# Fitting a minibinder to an alpha/beta hydrolase

Let us begin with a tyrosine. It sits next to last in the chain of our target, an alpha/beta hydrolase from the Microgenomates group, and offers both an aromatic face and a hydroxyl. Nearby, a helix and a stretch of beta sheet mix greasy side chains with charged ones. What would a small protein need to settle there?

Our target was this chain: MKFVIFHGTYGSSSGNWFPYLKKQMELIGQEVILPQFPIDNHEELLKLGPKKAKAKIQNLDNWLDFFKKNIFKEIKREKKVVFVAHSIGPVFTLRVLEKFNIQLDCAIFVAPFLTVPKMAWDYELATRGFFKEDFNFEKLKKLIPVSYVVYGDKDPYVDKKYTFEFGSKMGSQFIEVRGGGHLNAEFKFFSFPLVYELCKTRIDTKEYL

We started from this 78-residue minibinder: MIIKAGGTFSSFFAGILRKFHELAQKNGAILIIIQEEDENGKKVLTVKIVPKDDDDDDDDDDDDVLGEMEFVLDDDDE

In silico complex, binder last:
Amino acid sequence: MKFVIFHGTYGSSSGNWFPYLKKQMELIGQEVILPQFPIDNHEELLKLGPKKAKAKIQNLDNWLDFFKKNIFKEIKREKKVVFVAHSIGPVFTLRVLEKFNIQLDCAIFVAPFLTVPKMAWDYELATRGFFKEDFNFEKLKKLIPVSYVVYGDKDPYVDKKYTFEFGSKMGSQFIEVRGGGHLNAEFKFFSFPLVYELCKTRIDTKEYL
Amino acid sequence: MIIKAGGTFSSFFAGILRKFHELAQKNGAILIIIQEEDENGKKVLTVKIVPKDDDDDDDDDDDDVLGEMEFVLDDDDE
Repeated sequence: MKFVIFHGTYGSSSGNWFPYLKKQMELIGQEVILPQFPIDNHEELLKLGPKKAKAKIQNLDNWLDFFKKNIFKEIKREKKVVFVAHSIGPVFTLRVLEKFNIQLDCAIFVAPFLTVPKMAWDYELATRGFFKEDFNFEKLKKLIPVSYVVYGDKDPYVDKKYTFEFGSKMGSQFIEVRGGGHLNAEFKFFSFPLVYELCKTRIDTKEYL
Repeated sequence: MIIKAGGTFSSFFAGILRKFHELAQKNGAILIIIQEEDENGKKVLTVKIVPKDDDDDDDDDDDDVLGEMEFVLDDDDE
């Protein structure tokens, strides 16, 4: 089975628990795509300040184009695909599925939100463009019949009301990680056995028993 | 924190999660999982199946849990 992992805003394919998940899934014979999406240089953007900085590279159109050119061809003939996405990655997943009409076996949404939460200006700048259009949740739920929302109970960036909004709209099962915060490197998430176990629920039990 | 996948319980955990998900769907219920650390730093998962209709303003929710199980995620091999 093929798994696709999306990092978040200003994220890296080498950050957080993403390499851990890729390694664990590959050890049990699964294929994993962990792409680096185009991001703005965070330090340089911060130096420009809120009046001058722009999301020139890290925006929805560039991410959709990158997905089309580098990822879509690898998954379009797959019978079953799972997406695992962190932070802005869940909303980007919804945009991808609508645009390319991709059927997933499952989606695992880590710290998702459907409304731009109150956040620092640099993150808001990079994030707000992903929310310009409405979502067709009737269609999306058919494209993702099984989904999980995984969130920390004290996420300082995403109030859980936004995460509940996401999961309610998508009909997701909720998973609370106490002390997890934003479920990233800041909160010591360099591995994530729970997400690995969720991924294993989608493959034949013979592949990991 | 560094966690290695290992141990016998890790091998069966996905199968148990699959069964809990199936039970939740069959009963129109919500799967709620709580991951926390115990006093020794080990990950403990509590898996609950709770009825989907939580909006009916019922004050005594304790008897609404349809199923519950605890797991210790042991990343320390001997």

Every structure and every verdict on binding you will meet was computed, and none was measured. A script chose the substitutions, making each design from the best so far, which I will call the incumbent. All substitutions were in the binder, and residues numbered above 78 belong to the target.

## L to H at position 73

The first design changed L to H at position 73, in a loop near the binder's acidic tail. The starting design could not be placed reliably on the target, so the leucine had no contacts we could trust.

In silico, the substitution did not appreciably alter affinity for the target. The histidine variant was just as hard to place, and the starting design remained the incumbent.

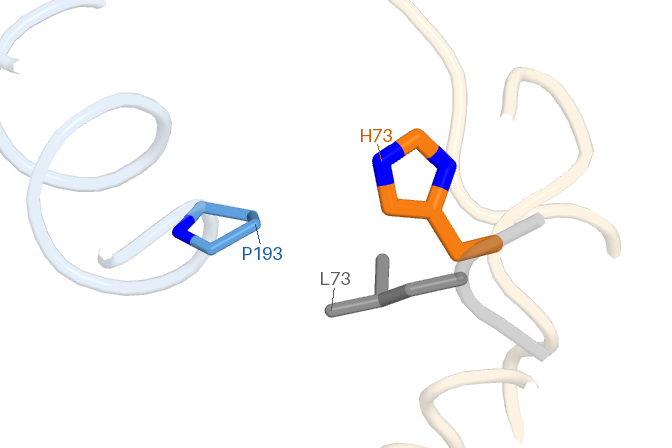
L to H at position 73 near target P193, with the old side chain gray, the new one orange and target residues blue. The close-ups each come from a single predicted structure, whose polar contacts are dashed; only those that persist from model to model count as bonds in the text.

## H to E at position 21

Next came H to E at position 21, in the binder's first helix. The histidine likewise had no dependable partners, and its replacement brought a negative charge.

The predicted grip on the target tightened greatly, and this design became the incumbent. There was now a well-defined complex, in which E21 lay against target V146 and Y148, hydrogen-bonded to Y148 and formed a salt bridge with R202. A carboxylate can accept a hydrogen bond from tyrosine while pairing with arginine, and that combination plausibly anchored the helix.

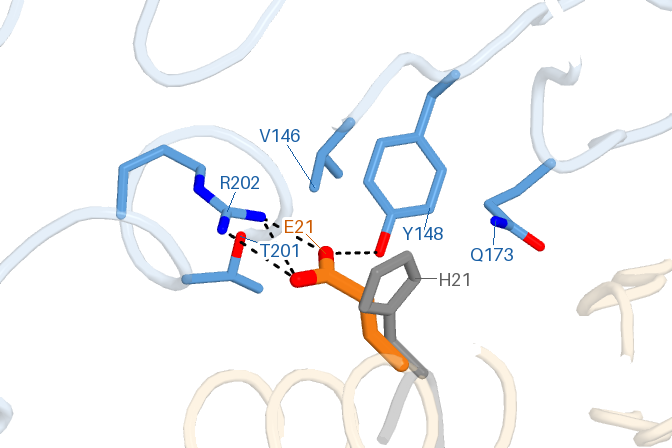
H to E at position 21, with target V146, Y148, Q173, T201 and R202.

## Q to K at position 25 and L to I at position 31

Q25, in the first helix, only grazed target P145 and V146. L31, in the binder's second strand, rested on Q173 and hydrogen-bonded through its backbone to Q173 and F174. This design made them lysine and isoleucine.

For this variant, predicted binding deteriorated sharply. K25 found no lasting partner, and I31 kept its Q173 contacts but lost the bond to F174. The binder shifted, separating G15 from target Y208, L17 from T201 and E21 from V146. Perhaps the branched isoleucine sat awkwardly, or the lysine's charge was unwelcome; we could not separate the two.

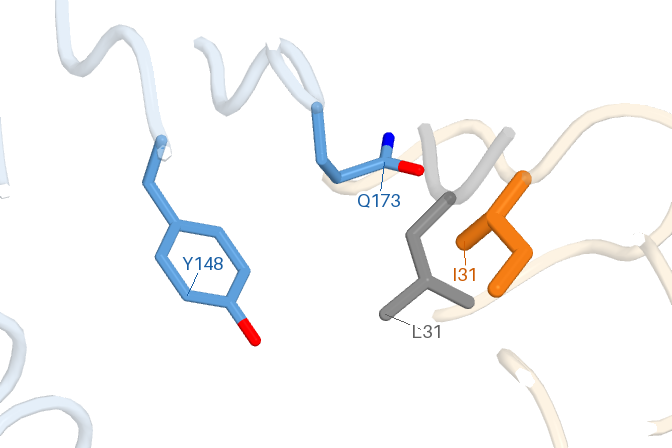
L to I at position 31, with target Y148 and Q173.

## F to M at position 12 and I to T at position 30

Here the helical F12, which leaned on target L209, became methionine. I30, a strand residue brushing S172, Q173 and F174, became threonine.

Introducing the pair left predicted binding essentially intact, and the incumbent stayed. M12 made no persistent contact, T30 only skimmed Q173, and binder L31 lost its backbone bond to F174. These contacts seemed dispensable, so losing that same bond was probably not enough to explain the previous design.

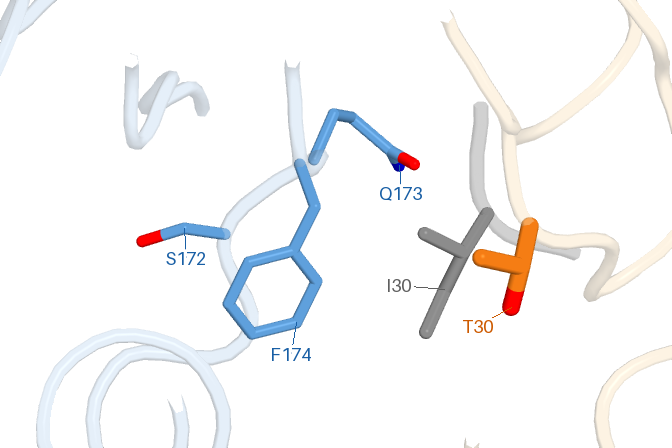
I to T at position 30, with target S172, Q173 and F174.

## G to Y at position 15 and Q to G at position 35

G15, in the helix, hydrogen-bonded through its backbone to target Y208, our opening tyrosine. Q35, in the second strand, paired its backbone with E176 and R178 and nestled against V177 and L194. They became tyrosine and glycine, respectively.

In silico, these substitutions lowered affinity steeply, and no reliable placement survived. A large ring might have crowded the helix against the target, while glycine removed a packing side chain and tends to destabilize strands. Either could have been responsible.

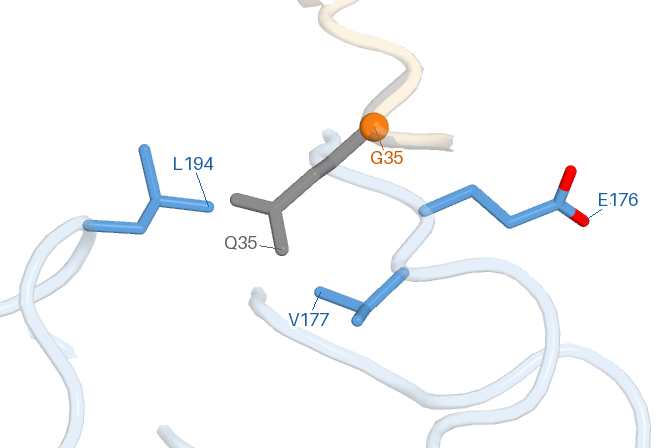
Q to G at position 35, with target E176, V177 and L194.

## G to A at position 15 and L to S at position 31

This design gave G15, the backbone partner of target Y208, just a methyl group. It also changed L31, which lay on Q173 and bonded to Q173 and F174, to serine.

The modelled grip loosened. A15 merely grazed L209, and S31 hydrogen-bonded to Q173 without the leucine's packing. The binder moved: its F9, S11 and L17 picked up target L198, D204 and Q173, respectively, while F13 left E197 and A14 left K200 and Y208. Crowding at 15 or the missing leucine might have displaced it, and the fresh contacts apparently did not compensate.

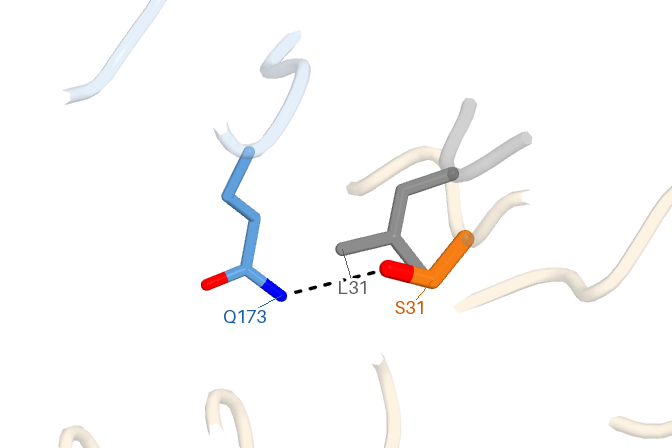
L to S at position 31, with target Q173 and the old binder laid onto the new pose.

## D to N at position 75

Back in the tail, D to N at position 75 neutralized a loop residue that had no regular contact with the target.

For this variant, binding probably persisted unchanged, and the incumbent was retained. The asparagine was equally unengaged, which suggested that this particular charge mattered little.

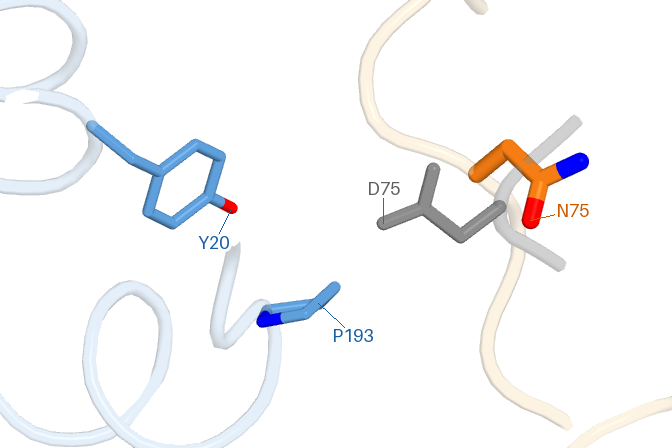
D to N at position 75, with target Y20 and P193.

## S to R at position 10

S10 sat in the loop just before the helix, in faint contact with target E197. This design replaced it with a long, positive arginine.

Introducing it left computed binding about where it was, so the incumbent stood. R10 brushed E197 and K200 without forming a salt bridge, and binder L31 again lost its backbone bond to F174. With opposite target charges side by side, attraction and repulsion may have roughly cancelled.

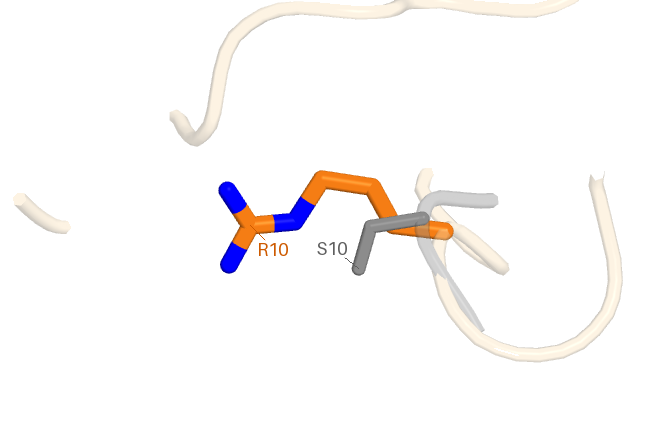
A close-up of S to R at position 10.

## S to Y at position 11 and Q to F at position 25

Now we added two aromatic rings. Tyrosine replaced S11, a loop residue skimming target Y208 and L209, and phenylalanine replaced Q25, at the fringe of P145 and V146.

In silico, the pair lowered affinity. Y11 did settle on L209, but F25 engaged nothing consistently. Binder E21 stopped packing against V146 and Y148, and L31 against Q173. The gain at the periphery seemed a poor trade for those losses, though neither substitution could be blamed alone.

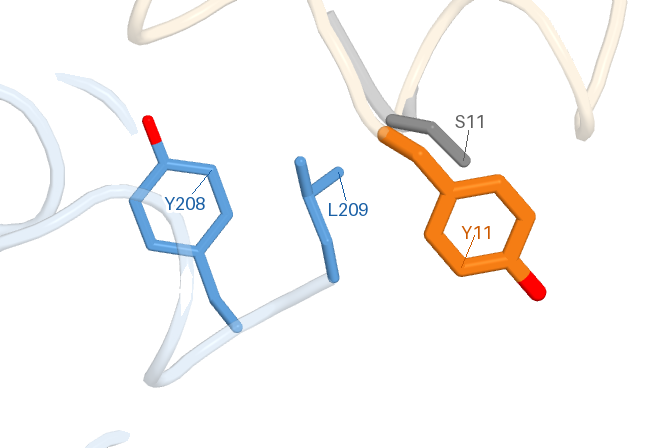
S to Y at position 11, with target Y208 and L209.

## S to D at position 10 and E to S at position 78

This design put aspartate in place of S10, that light contact with target E197. It also changed the binder's last residue, E78, which had no stable partner, to serine.

The predicted grip loosened drastically, and the binder could no longer be placed with confidence. Repulsion between D10 and E197 was a reasonable suspect, since arginine had been tolerated there, but the tail substitution was never tested separately.

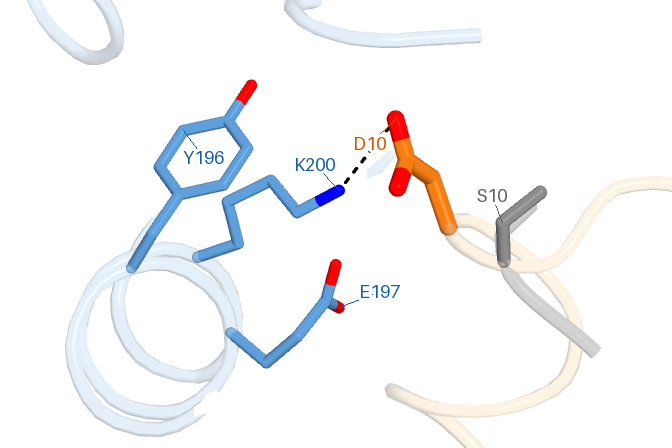
S to D at position 10, with target Y196, E197 and K200.

## R to Q at position 18

R18, in the helix, lay against target T201 and hydrogen-bonded to its backbone, while sitting close to the like charge of R202. The substitution was to a shorter, neutral glutamine.

For this variant, predicted binding deteriorated severely. Q18 held on to nothing and the binder shifted, with A14 leaving target K200 and Y208, and G15 losing its bond to Y208. Binder S10, L17 and L31 found K200, L198 and I175, respectively. The arginine's reach to T201 was apparently worth more than any repulsion it brought.

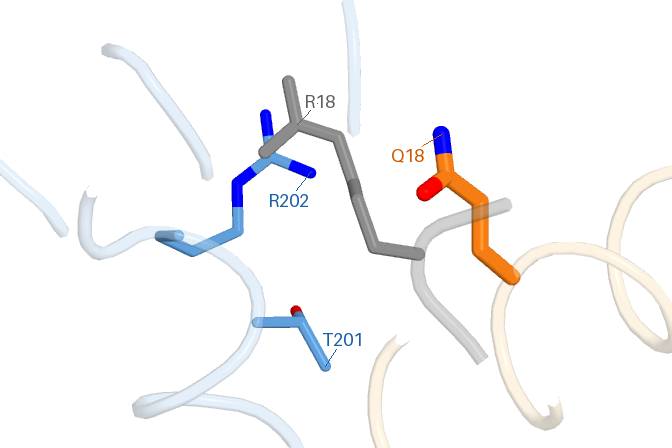
R to Q at position 18, with target T201 and R202.

## F to L at position 13 and L to G at position 73

The helical F13, which rested on target E197, became leucine. L73, out in the tail with no sustained target contact, became glycine.

Introducing the pair raised predicted binding, and this design took over as the incumbent. L13 still lay on E197, G73 stayed clear of the target, and binder A14 gained a backbone hydrogen bond to E197. Meanwhile, G15 gave up its bond to Y208 and L17 its contact with T201. The smaller leucine may have let the helix reseat, although a contribution from the glycine could not be excluded.

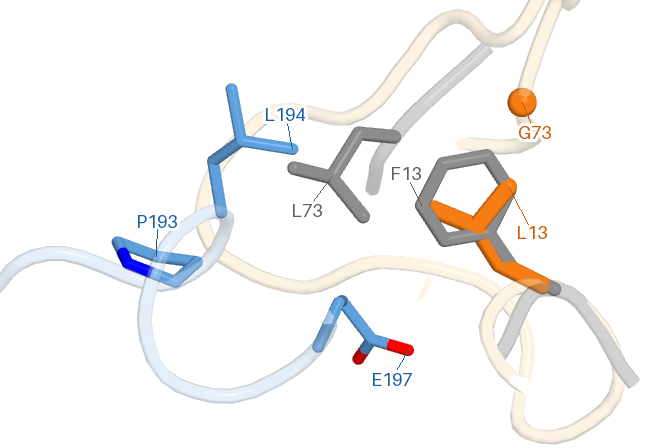
F to L at position 13 and L to G at position 73, with target P193, L194 and E197.

## E to M at position 21

E21 packed against target V146 and Y148, hydrogen-bonded to Y148 and paired with R202. Methionine offered similar length without the charge.

In silico, affinity fell dramatically, and a dependable placement was lost. Methionine could in principle have supplied packing, but not the salt bridge or a comparable hydrogen bond. Together with the original histidine, it pointed to the carboxylate as the feature that mattered.

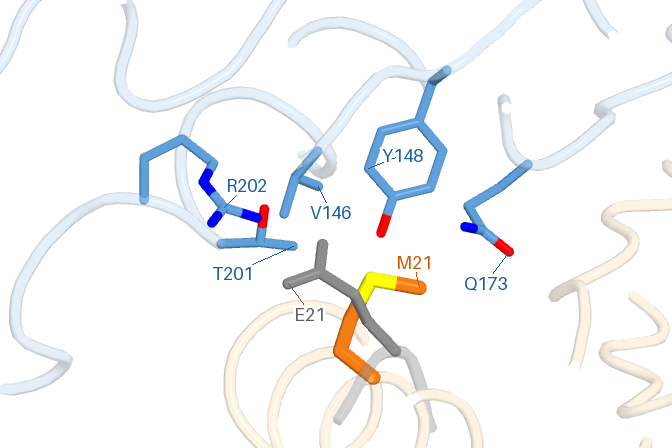
E to M at position 21, laid onto the earlier design's pose, with target V146, Y148, Q173, T201 and R202.

## I to K at position 33

I33, in the second strand, paired its backbone with target F174 and E176 and set its side chain against I175. This design made it lysine.

The computed grip loosened greatly, leaving no trustworthy complex. Lysine has the same backbone groups, so the likely trouble was a charge on a greasy surface, perhaps compounded by its weaker preference for strands.

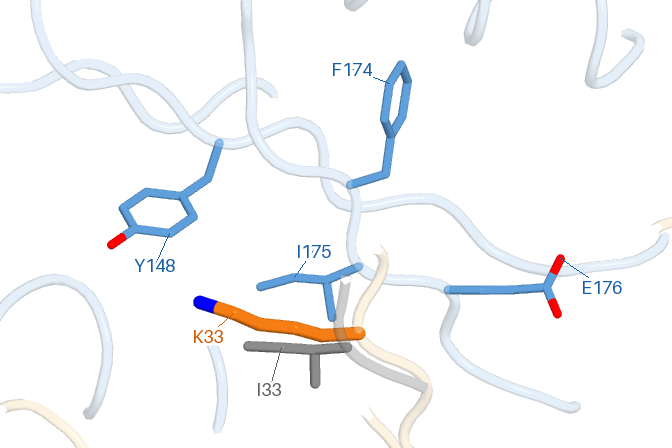
I to K at position 33, with target Y148, F174, I175 and E176.

## A to R at position 14

A14, in the helix, tucked against target K200, T201 and Y208 and hydrogen-bonded through its backbone to E197. Its methyl group gave way to arginine.

For this variant, predicted binding deteriorated badly, again with no credible placement. Arginine was probably too large for this niche, and its charge may also have clashed with K200.

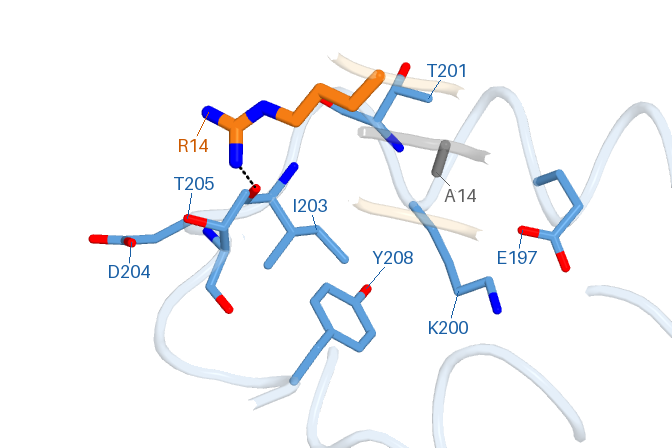
A to R at position 14, with target E197, K200, T201, I203, D204, T205 and Y208.

## The final design

The overall best carried H to E at position 21, F to L at position 13 and L to G at position 73. It was predicted to bind far better than the start, with a confidently modelled interface.

Its sequence was: MIIKAGGTFSSFLAGILRKFEELAQKNGAILIIIQEEDENGKKVLTVKIVPKDDDDDDDDDDDDVLGEMEFVGDDDDE

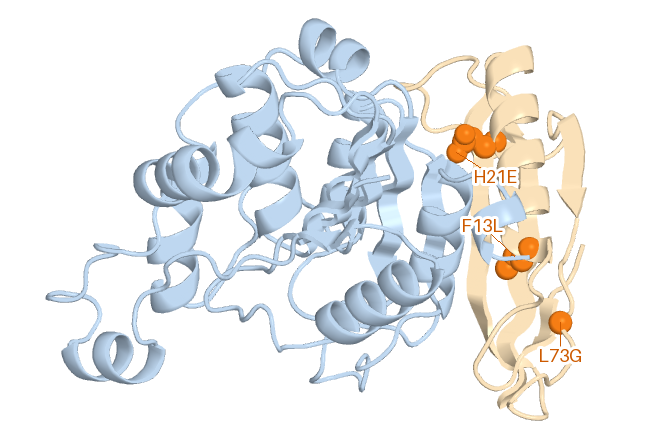
The final complex, with the target pale blue, the binder pale orange and the side chains that differ from the start as orange spheres.

## What this target wants from a binder

The predictions favored a helix and a strand working together. On the binder's helix, they favored glutamate at 21 for target Y148 and R202, arginine at 18 to reach T201, and a small residue at 14 against K200, T201 and Y208. Leucine at 13 suited E197, though it was only tested alongside glycine at 73.

The binder's strand paired with the target's backbone along Q173 to R178, and the predictions favored hydrophobic isoleucine at 33 against I175. Keeping L31 and Q35 also looked prudent, on evidence from paired substitutions. Binder F9 and L45 covered target L194, I34 lay on R178 and E36 formed a salt bridge with it, but none of these was varied.

The predictions argued against bulk at 14, lysine at 33 and losing the charged side chains at 18 or 21. More tentatively, they discouraged an acid at 10, anything larger than glycine at 15 and replacing Q25. Positions 12, 30 and 75 appeared forgiving, at least of the substitutions tried.